Student: How can a binder grip a site where acidic and basic side chains crowd around a methionine? The target is a bacterial polymerase beta nucleotidyltransferase domain-containing protein.

Target sequence: MRALKRETILEEVKRIVLSYLQDIDATVYLFGSWARGRERATSDIDVAVAYSVPLPKGTLSRIRMALEESNIPYRVEVVDLTHSDEVFRQKVKQEGIIWKG

Starting binder: MKKKSKKKKKKKRLLRKAERYARQALSMVKGNEFDDAKEIKEFYKKMKNRYKIFKKKIKLSKKIKKLFDEIFKLLEKKLKKQ

Modelled complex:
């Protein structure tokens, strides 16, 4: 039961995020407690997006809004990894689960 | 007691979602994250609809209503300039 609920939640987050990145050269990671399997009931779901070519205007904003429109009962934090500091970026790349390459 | 606690938690969650949605939308409007007037017009319609949906689900706080009012004011101003 709990494993099915977790998997169902993460698949829905993934589906929403990737729907805005079709045909876009971007890498998407799940990271943080949910990636490590250590999530608590209050844990945010952490998603990072990396890109070498600028995203179309408003892409990350639209993803964030779509996630809030959904029935997902957790806050989903969407991080612009490309504009994050290098130490954090390397940690996400090392520890994250790749959702899109 | 438990039934009341669950309803209170659901209310808080819905209010937080509405606030995050409004703040993200306001950021997009202030940052002018639109390509043309057609996108602005579509976004305006979307915001009106989402506001109606949130109001149907829960009584919005004064803070959240002010956020949506600002979104509408700024979008209407952009549409006038088009």
């Amino acid at each position: 039961m709990r494993a099915l609920k977790r998997e169902t939640i993460l698949e829905e987050v993934k589906r929403i995020v990737l729907s805005y990145l079709q045909d876009i050269d971007a890498t998407v990671y799940l990271f943080g407690s949910w990636a490590r399997g250590r999530e608590r009931a209050t844990s945010d779901i952490d998603v990072a997006v990396a890109y070498s070519v600028p995203l179309p205007k408003g892409t990350l904003s639209r993803i964030r809004m779509a996630l809030e429109e959904s029935n997902i009962p957790y806050r989903v934090e969407v991080v612009d990894l490309t504009h994050s500091d290098e130490v954090f970026r390397q940690k996400v790349k090392q520890e994250g689960i790749i959702w899109k390459g | 007691m438990k039934k009341k606690s669950k309803k209170k938690k659901k209310k808080k969650r819905l209010l937080r979602k509405a606030e995050r949605y409004a703040r993200q939308a306001l950021s997009m409007v202030k940052g002018n994250e639109f390509d043309d007037a057609k996108e602005i017009k579509e976004f305006y319609k979307k915001m009106k609809n989402r506001y109606k949906i949130f109001k149907k689900k829960i009584k919005l706080s004064k803070k959240i209503k002010k956020l949506f009012d600002e979104i509408f004011k700024l979008l209407e101003k952009k549409l006038k300039k088009q």

Tutor: It has to cover a greasy spot while accommodating both kinds of charge. The target presents Met65 on a helix, with Arg62 and Arg64 toward one end and Glu68 and Glu69 toward the other, and the binder faces it with two helices and a loop. All structures and outcomes here come from computation, and none from experiment.

Student: What happens with aspartate in place of Arg20, in the binder's first helix?

Tutor: That variant is predicted to bind far worse. Arg20 lies against the target's Glu68 and Arg75, forming a salt bridge with the glutamate. Aspartate gives no reliable pose, plausibly because it repels Glu68, despite the positive Arg75 nearby.

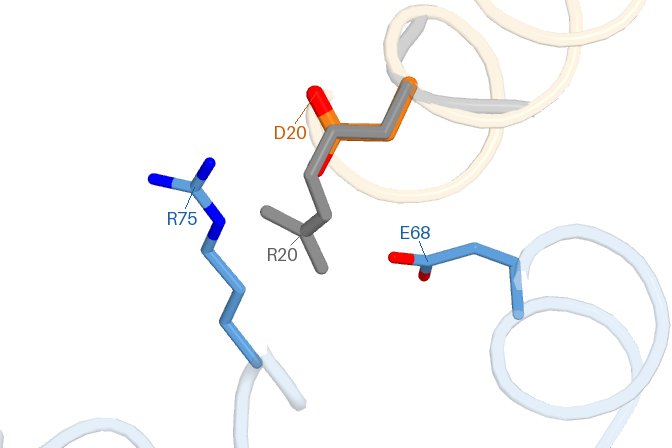
Aspartate in place of Arg20, overlaid on the earlier pose near Glu68 and Arg75, with the old side chain gray, the new one orange and target residues blue. Each close-up shows one of several predicted models, with close polar atoms joined by dashes; a bond that most other predictions lack is treated as absent in the text.

Student: And glutamine in place of Arg50, in the second helix?

Tutor: It outperforms the start by a wide margin in silico and becomes the working design. Both residues rest against the target's Glu69, and the binder's Lys17 loses a backbone hydrogen bond to the target's Ser70, so the contacts don't explain the gain. Perhaps a smaller, neutral residue suffices because the binder's Lys46 already pairs with Glu69.

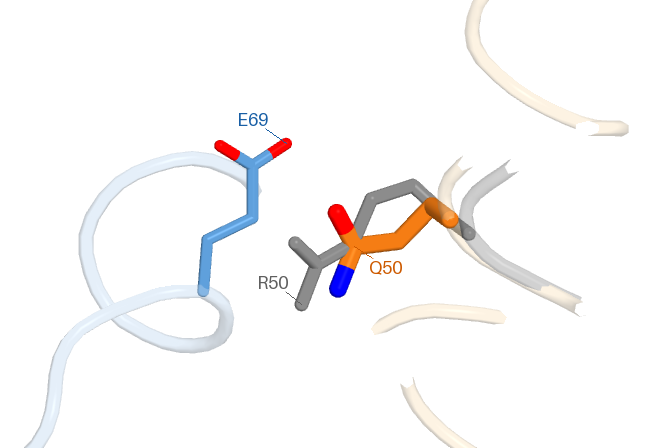
Glutamine in place of Arg50, beside the target's Glu69.

Student: What about glutamine in place of Glu33, in the binder's loop?

Tutor: Predicted binding is much worse. Glu33 touches the target's Gly58 and hydrogen-bonds to its Ser61, while the variant has no dependable placement. The amide keeps nearly the same shape, so the negative charge may matter near the target's Lys57 and Arg62.

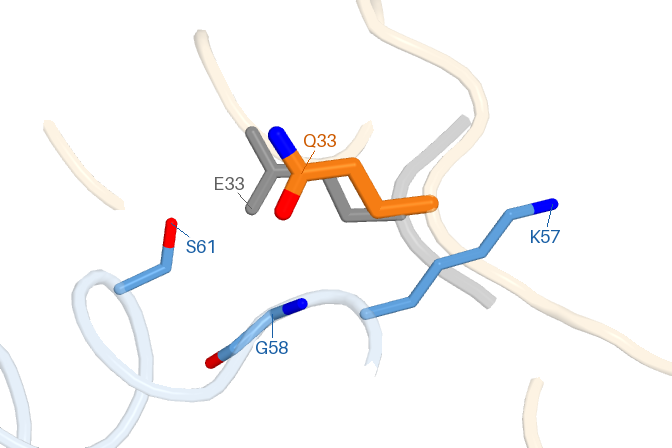
Glutamine in place of Glu33, overlaid on the earlier pose near the target's Lys57, Gly58 and Ser61.

Student: How does tyrosine in place of Glu39, in the second helix, fare?

Tutor: It underperforms heavily in silico. Glu39 forms a salt bridge with the target's Arg62, which a bulky neutral ring cannot reproduce, and the modelled complex becomes uncertain.

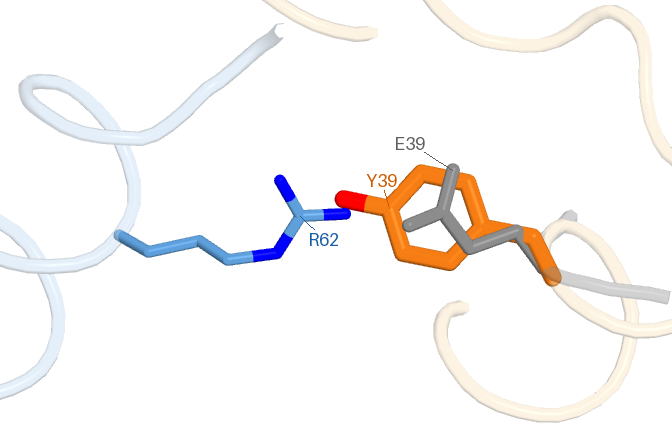
Tyrosine in place of Glu39, overlaid on the earlier pose near the target's Arg62.

Student: Suppose we put leucine in place of Lys17, in the first helix?

Tutor: The prediction is far worse binding. Lys17 makes a salt bridge with the target's Glu68 and a hydrogen bond to the backbone of its Ile72. Leucine's side chain can make neither, which probably explains why no convincing pose emerges.

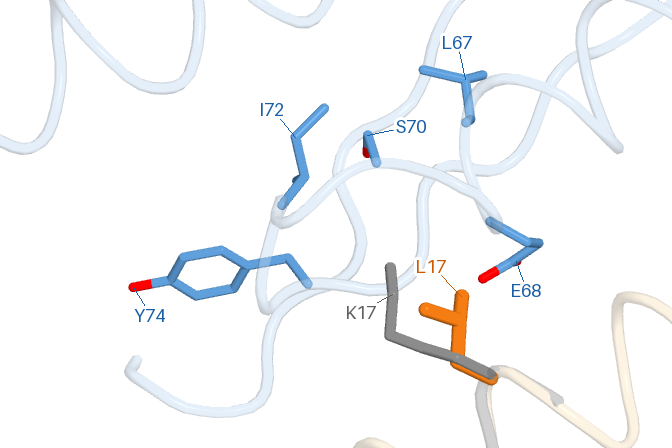
Leucine in place of Lys17, overlaid on the earlier pose near the target's Glu68, Ser70 and Ile72.

Student: And tryptophan in place of Phe43, in the second helix?

Tutor: It is predicted to bind much worse. Phe43 presses against the target's Met65, a good nonpolar partner for an aromatic ring. Tryptophan leaves the pose unresolved, perhaps because its larger ring system has too little room.

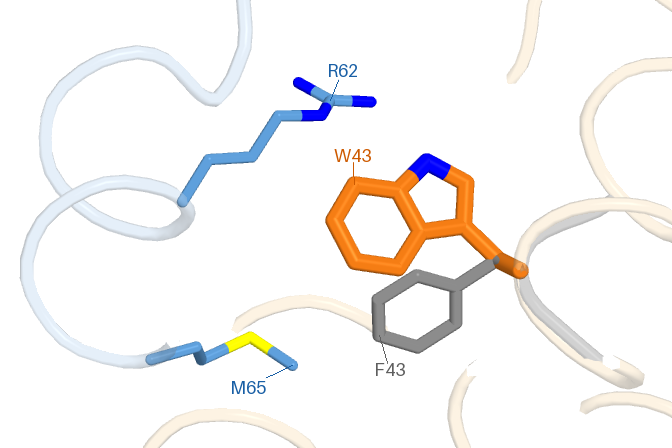
Tryptophan in place of Phe43, overlaid on the earlier pose near the target's Arg62 and Met65.

Student: What does glutamine in place of Met28, in the first helix, do?

Tutor: In silico, it underperforms badly. Met28 lies across the target's Ser61 and Arg62, and with glutamine the binder has no trustworthy position. The lengths are similar, so this spot seems to favor a nonpolar side chain.

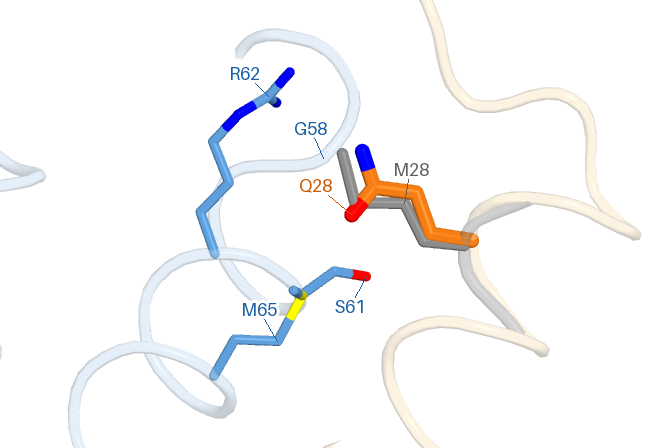
Glutamine in place of Met28, overlaid on the earlier pose near the target's Gly58, Ser61 and Arg62.

Student: How about asparagine in place of Tyr21, on the same helix?

Tutor: Far worse binding is predicted. Tyr21 spreads over the target's Met65, Glu68 and Glu69 and hydrogen-bonds to Glu69, serving both the greasy and the charged parts of the site. Asparagine yields no credible pose and is probably too short for either job.

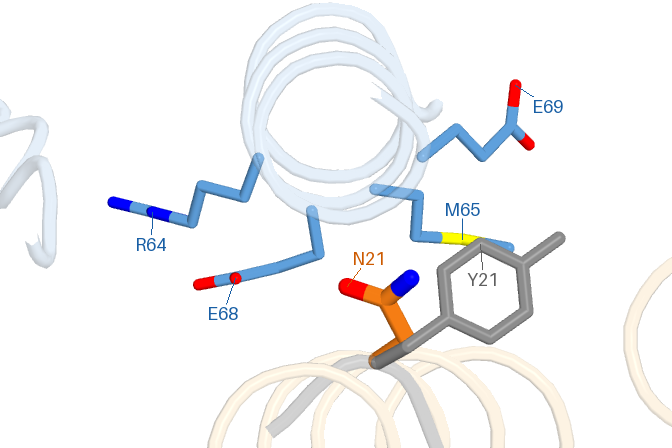
Asparagine in place of Tyr21, overlaid on the earlier pose near the target's Met65, Glu68 and Glu69.

Student: And lysine in place of Arg13, earlier in that helix?

Tutor: This variant is predicted to bind worse. Arg13 rests on the target's Pro73 and hydrogen-bonds to its backbone, whereas lysine only grazes it. The binder's Lys17 regains its bond to the target's Ser70, apparently without compensating. Since the charge is unchanged, arginine's reach and flat tip likely matter.

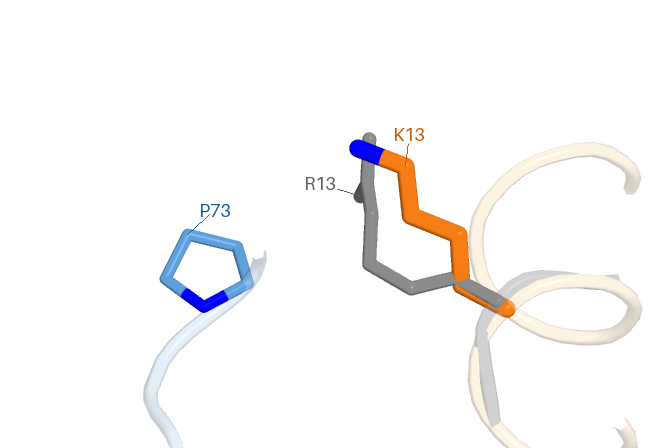
Lysine in place of Arg13, beside the target's Pro73.

Student: What comes of histidine in place of Gln50?

Tutor: It underperforms the working design by a long way in silico. Histidine still touches the target's Glu69, and the binder's Lys17 and Glu33 gain contacts, while its Met47 leaves the target's Met65. These shifts don't clearly account for the drop, though a rigid ring may fit poorly here.

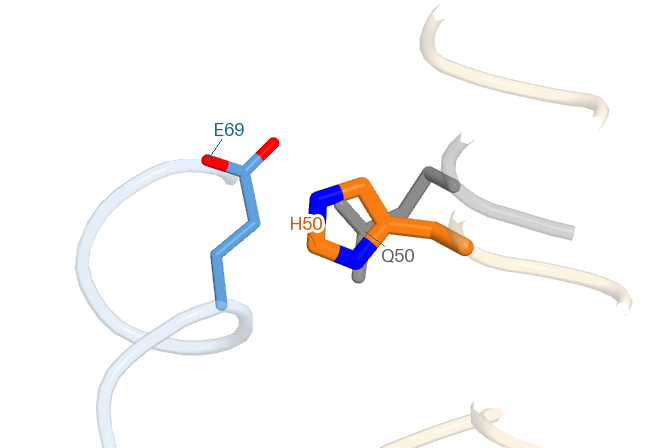
Histidine in place of Gln50, beside the target's Glu69.

Student: And aspartate in place of Glu39?

Tutor: That one is predicted to bind better, so it becomes the working design, retaining Gln50. The salt bridge to the target's Arg62 persists, although the binder's Met47 loses touch with the target's Met65. A shorter acid may make the same pairing with less flexibility to give up. Together with the tyrosine result, this suggests the charge is important.

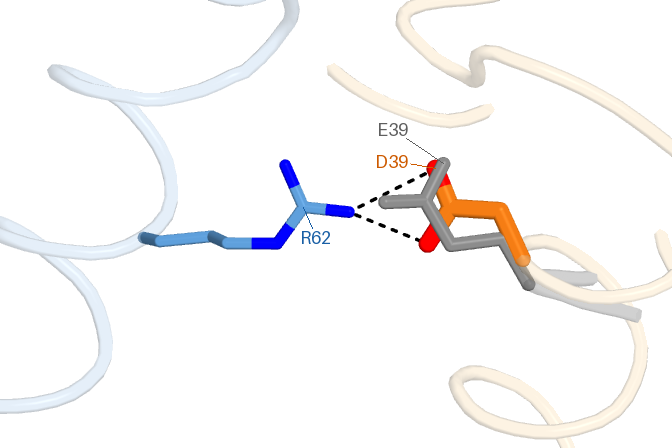
Aspartate in place of Glu39, beside the target's Arg62.

Student: What about tyrosine in place of Gln50?

Tutor: Predicted binding is far worse. Tyrosine sits against the target's Glu69 just as glutamine does, so the contacts offer no explanation. With arginine and histidine also trailing glutamine, I infer that the position prefers something modest in size, flexible and neutral.

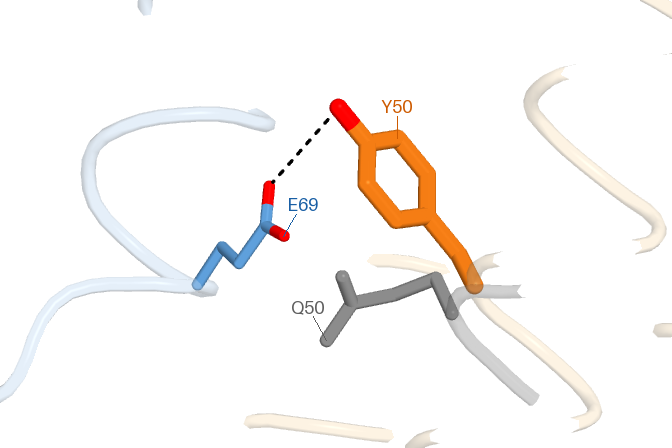
Tyrosine in place of Gln50, beside the target's Glu69.

Student: How does arginine in place of Lys17 do?

Tutor: It underperforms severely in silico. Lysine bridges the target's Glu68 and the backbone of Ile72, but arginine produces no settled pose despite having the same charge. Taken with leucine, this suggests a need for both positive charge and a compact tip.

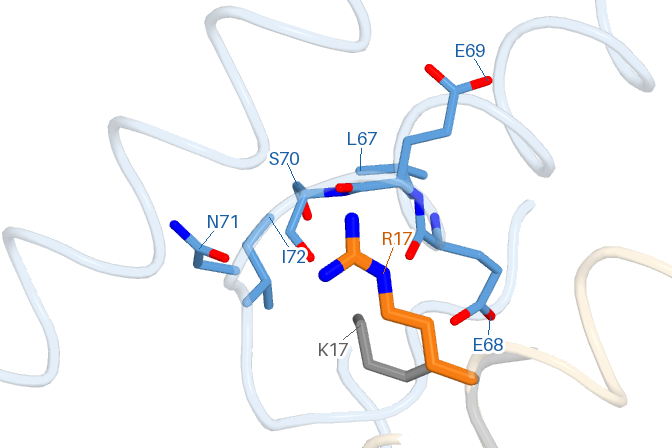
Arginine in place of Lys17, overlaid on the earlier pose near the target's Glu68, Ser70 and Ile72.

Student: And tryptophan in place of Phe43, now that the binder carries Asp39?

Tutor: Again it is predicted to bind far worse. Phenylalanine's contact with the target's Met65 gives way to an uncertain complex, so shortening the nearby acid does not seem to make room for tryptophan.

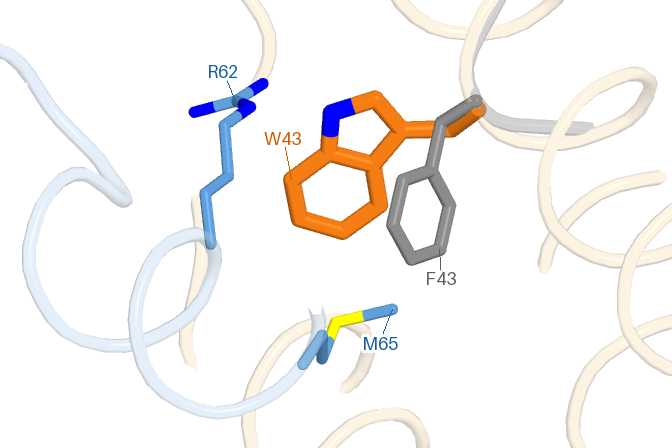
Tryptophan in place of Phe43, overlaid on the earlier pose near the target's Arg62 and Met65.

Student: What happens with glutamate in place of Gln24, in the first helix?

Tutor: It outperforms the working design in silico and takes over, carrying Gln50 and Asp39 forward. Like glutamine, it hydrogen-bonds to the target's Ser61 and lies against Ser61, Arg64 and Met65. It also adds a salt bridge to Arg64, the likely source of the gain. Nearby, the binder's Met28 reaches the target's Gly58, and its Glu33 switches a hydrogen bond from Ser61 to the Gly58 backbone.

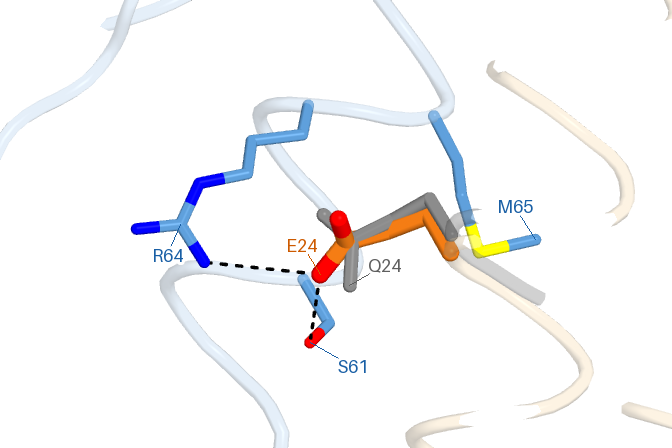
Glutamate in place of Gln24, beside the target's Ser61, Arg64 and Met65.

Student: And isoleucine in place of Met28?

Tutor: The prediction is worse binding. Isoleucine keeps methionine's contacts with the target's Ser61 and Arg62 but misses Gly58. The binder's Glu24 also packs less against Ser61, though its Glu33 gains a backbone hydrogen bond to Arg62. Considering glutamine too, the position seems to want length as well as nonpolar character.

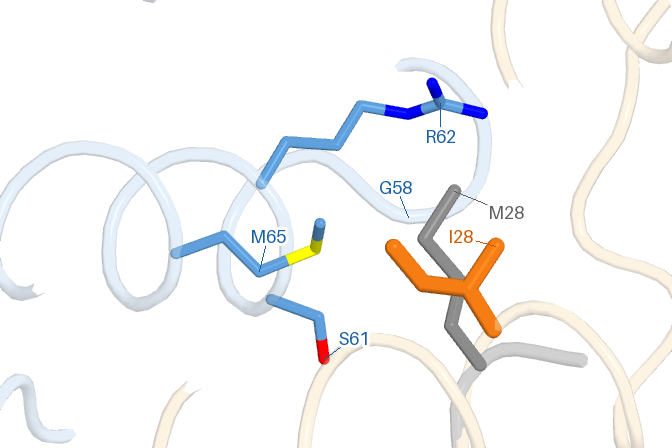
Isoleucine in place of Met28, beside the target's Gly58, Ser61 and Arg62.

Student: What about histidine in place of Glu24?

Tutor: That variant underperforms greatly in silico, with no reliable pose. Histidine cannot replace the salt bridge to the target's Arg64. Neutral glutamine is tolerated here, however, so the ring probably also fits badly between the target's Ser61 and Met65.

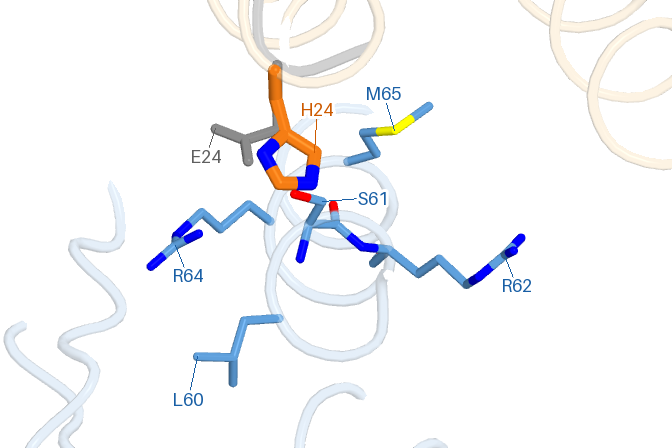
Histidine in place of Glu24, overlaid on the earlier pose near the target's Ser61, Arg64 and Met65.

Student: And alanine in place of Phe54, in the second helix?

Tutor: It is predicted to bind worse. Phe54 only brushes the target's Glu68, and alanine makes no lasting contact. Elsewhere, the binder's Tyr21 loses its hydrogen bond to the target's Glu69, and Met28 slips off the target's Gly58. New hydrogen bonds run from the binder's Gln50 to Glu69 and from its Lys17 to the target's Leu67 backbone. Phe54 may therefore help by keeping the binder's helices in position.

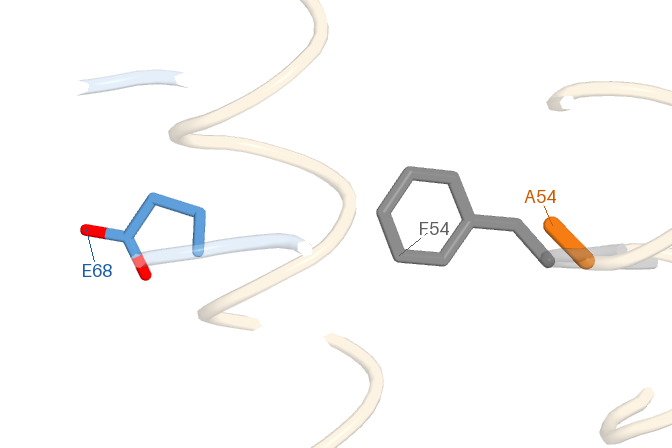
Alanine in place of Phe54, near the target's Glu68.

Student: Which design comes out best overall?

Tutor: The one with glutamate in place of Gln24, aspartate in place of Glu39 and glutamine in place of Arg50. It is predicted to bind far better than the start, and its interface is modelled with confidence.

Final binder: MKKKSKKKKKKKRLLRKAERYAREALSMVKGNEFDDAKDIKEFYKKMKNQYKIFKKKIKLSKKIKKLFDEIFKLLEKKLKKQ

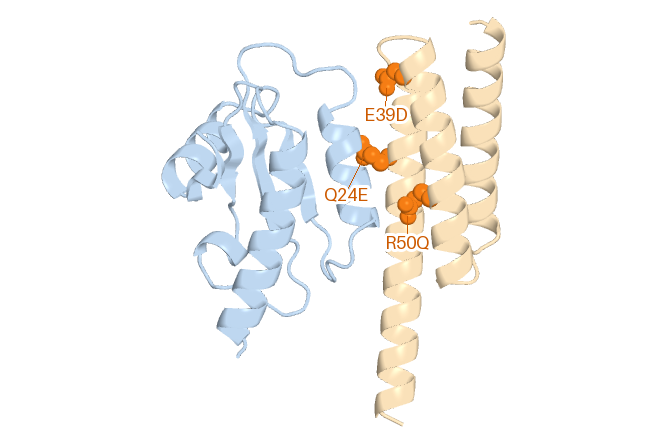
The whole final complex, with the target pale blue, the binder pale orange and side chains that differ from the start as orange spheres.

Student: So what does this target want from a binder?

Tutor: The predictions favor a close-fitting nonpolar center with matched charges on either side. The binder's Tyr21 and Phe43 cover the target's Met65, with a long, nonpolar Met28 alongside. Toward the target's basic end, they favor acids: Glu24 for Arg64, Asp39 for Arg62 and Glu33 in the loop. At the other end, the binder's Lys17 and Arg20 pair with Glu68, and its Arg13 rests on Pro73. The target's Glu69 is met by Tyr21, Lys46 and a neutral Gln50, while Phe54 appears to lend support from the edge.

They disfavor removing or reversing those charges, putting rings at binder positions 24, 39 or 50, enlarging Phe43 and shrinking Tyr21 or Phe54. Even swapping lysine and arginine at positions 13 or 17 lowers predicted binding, so shape appears to count along with charge.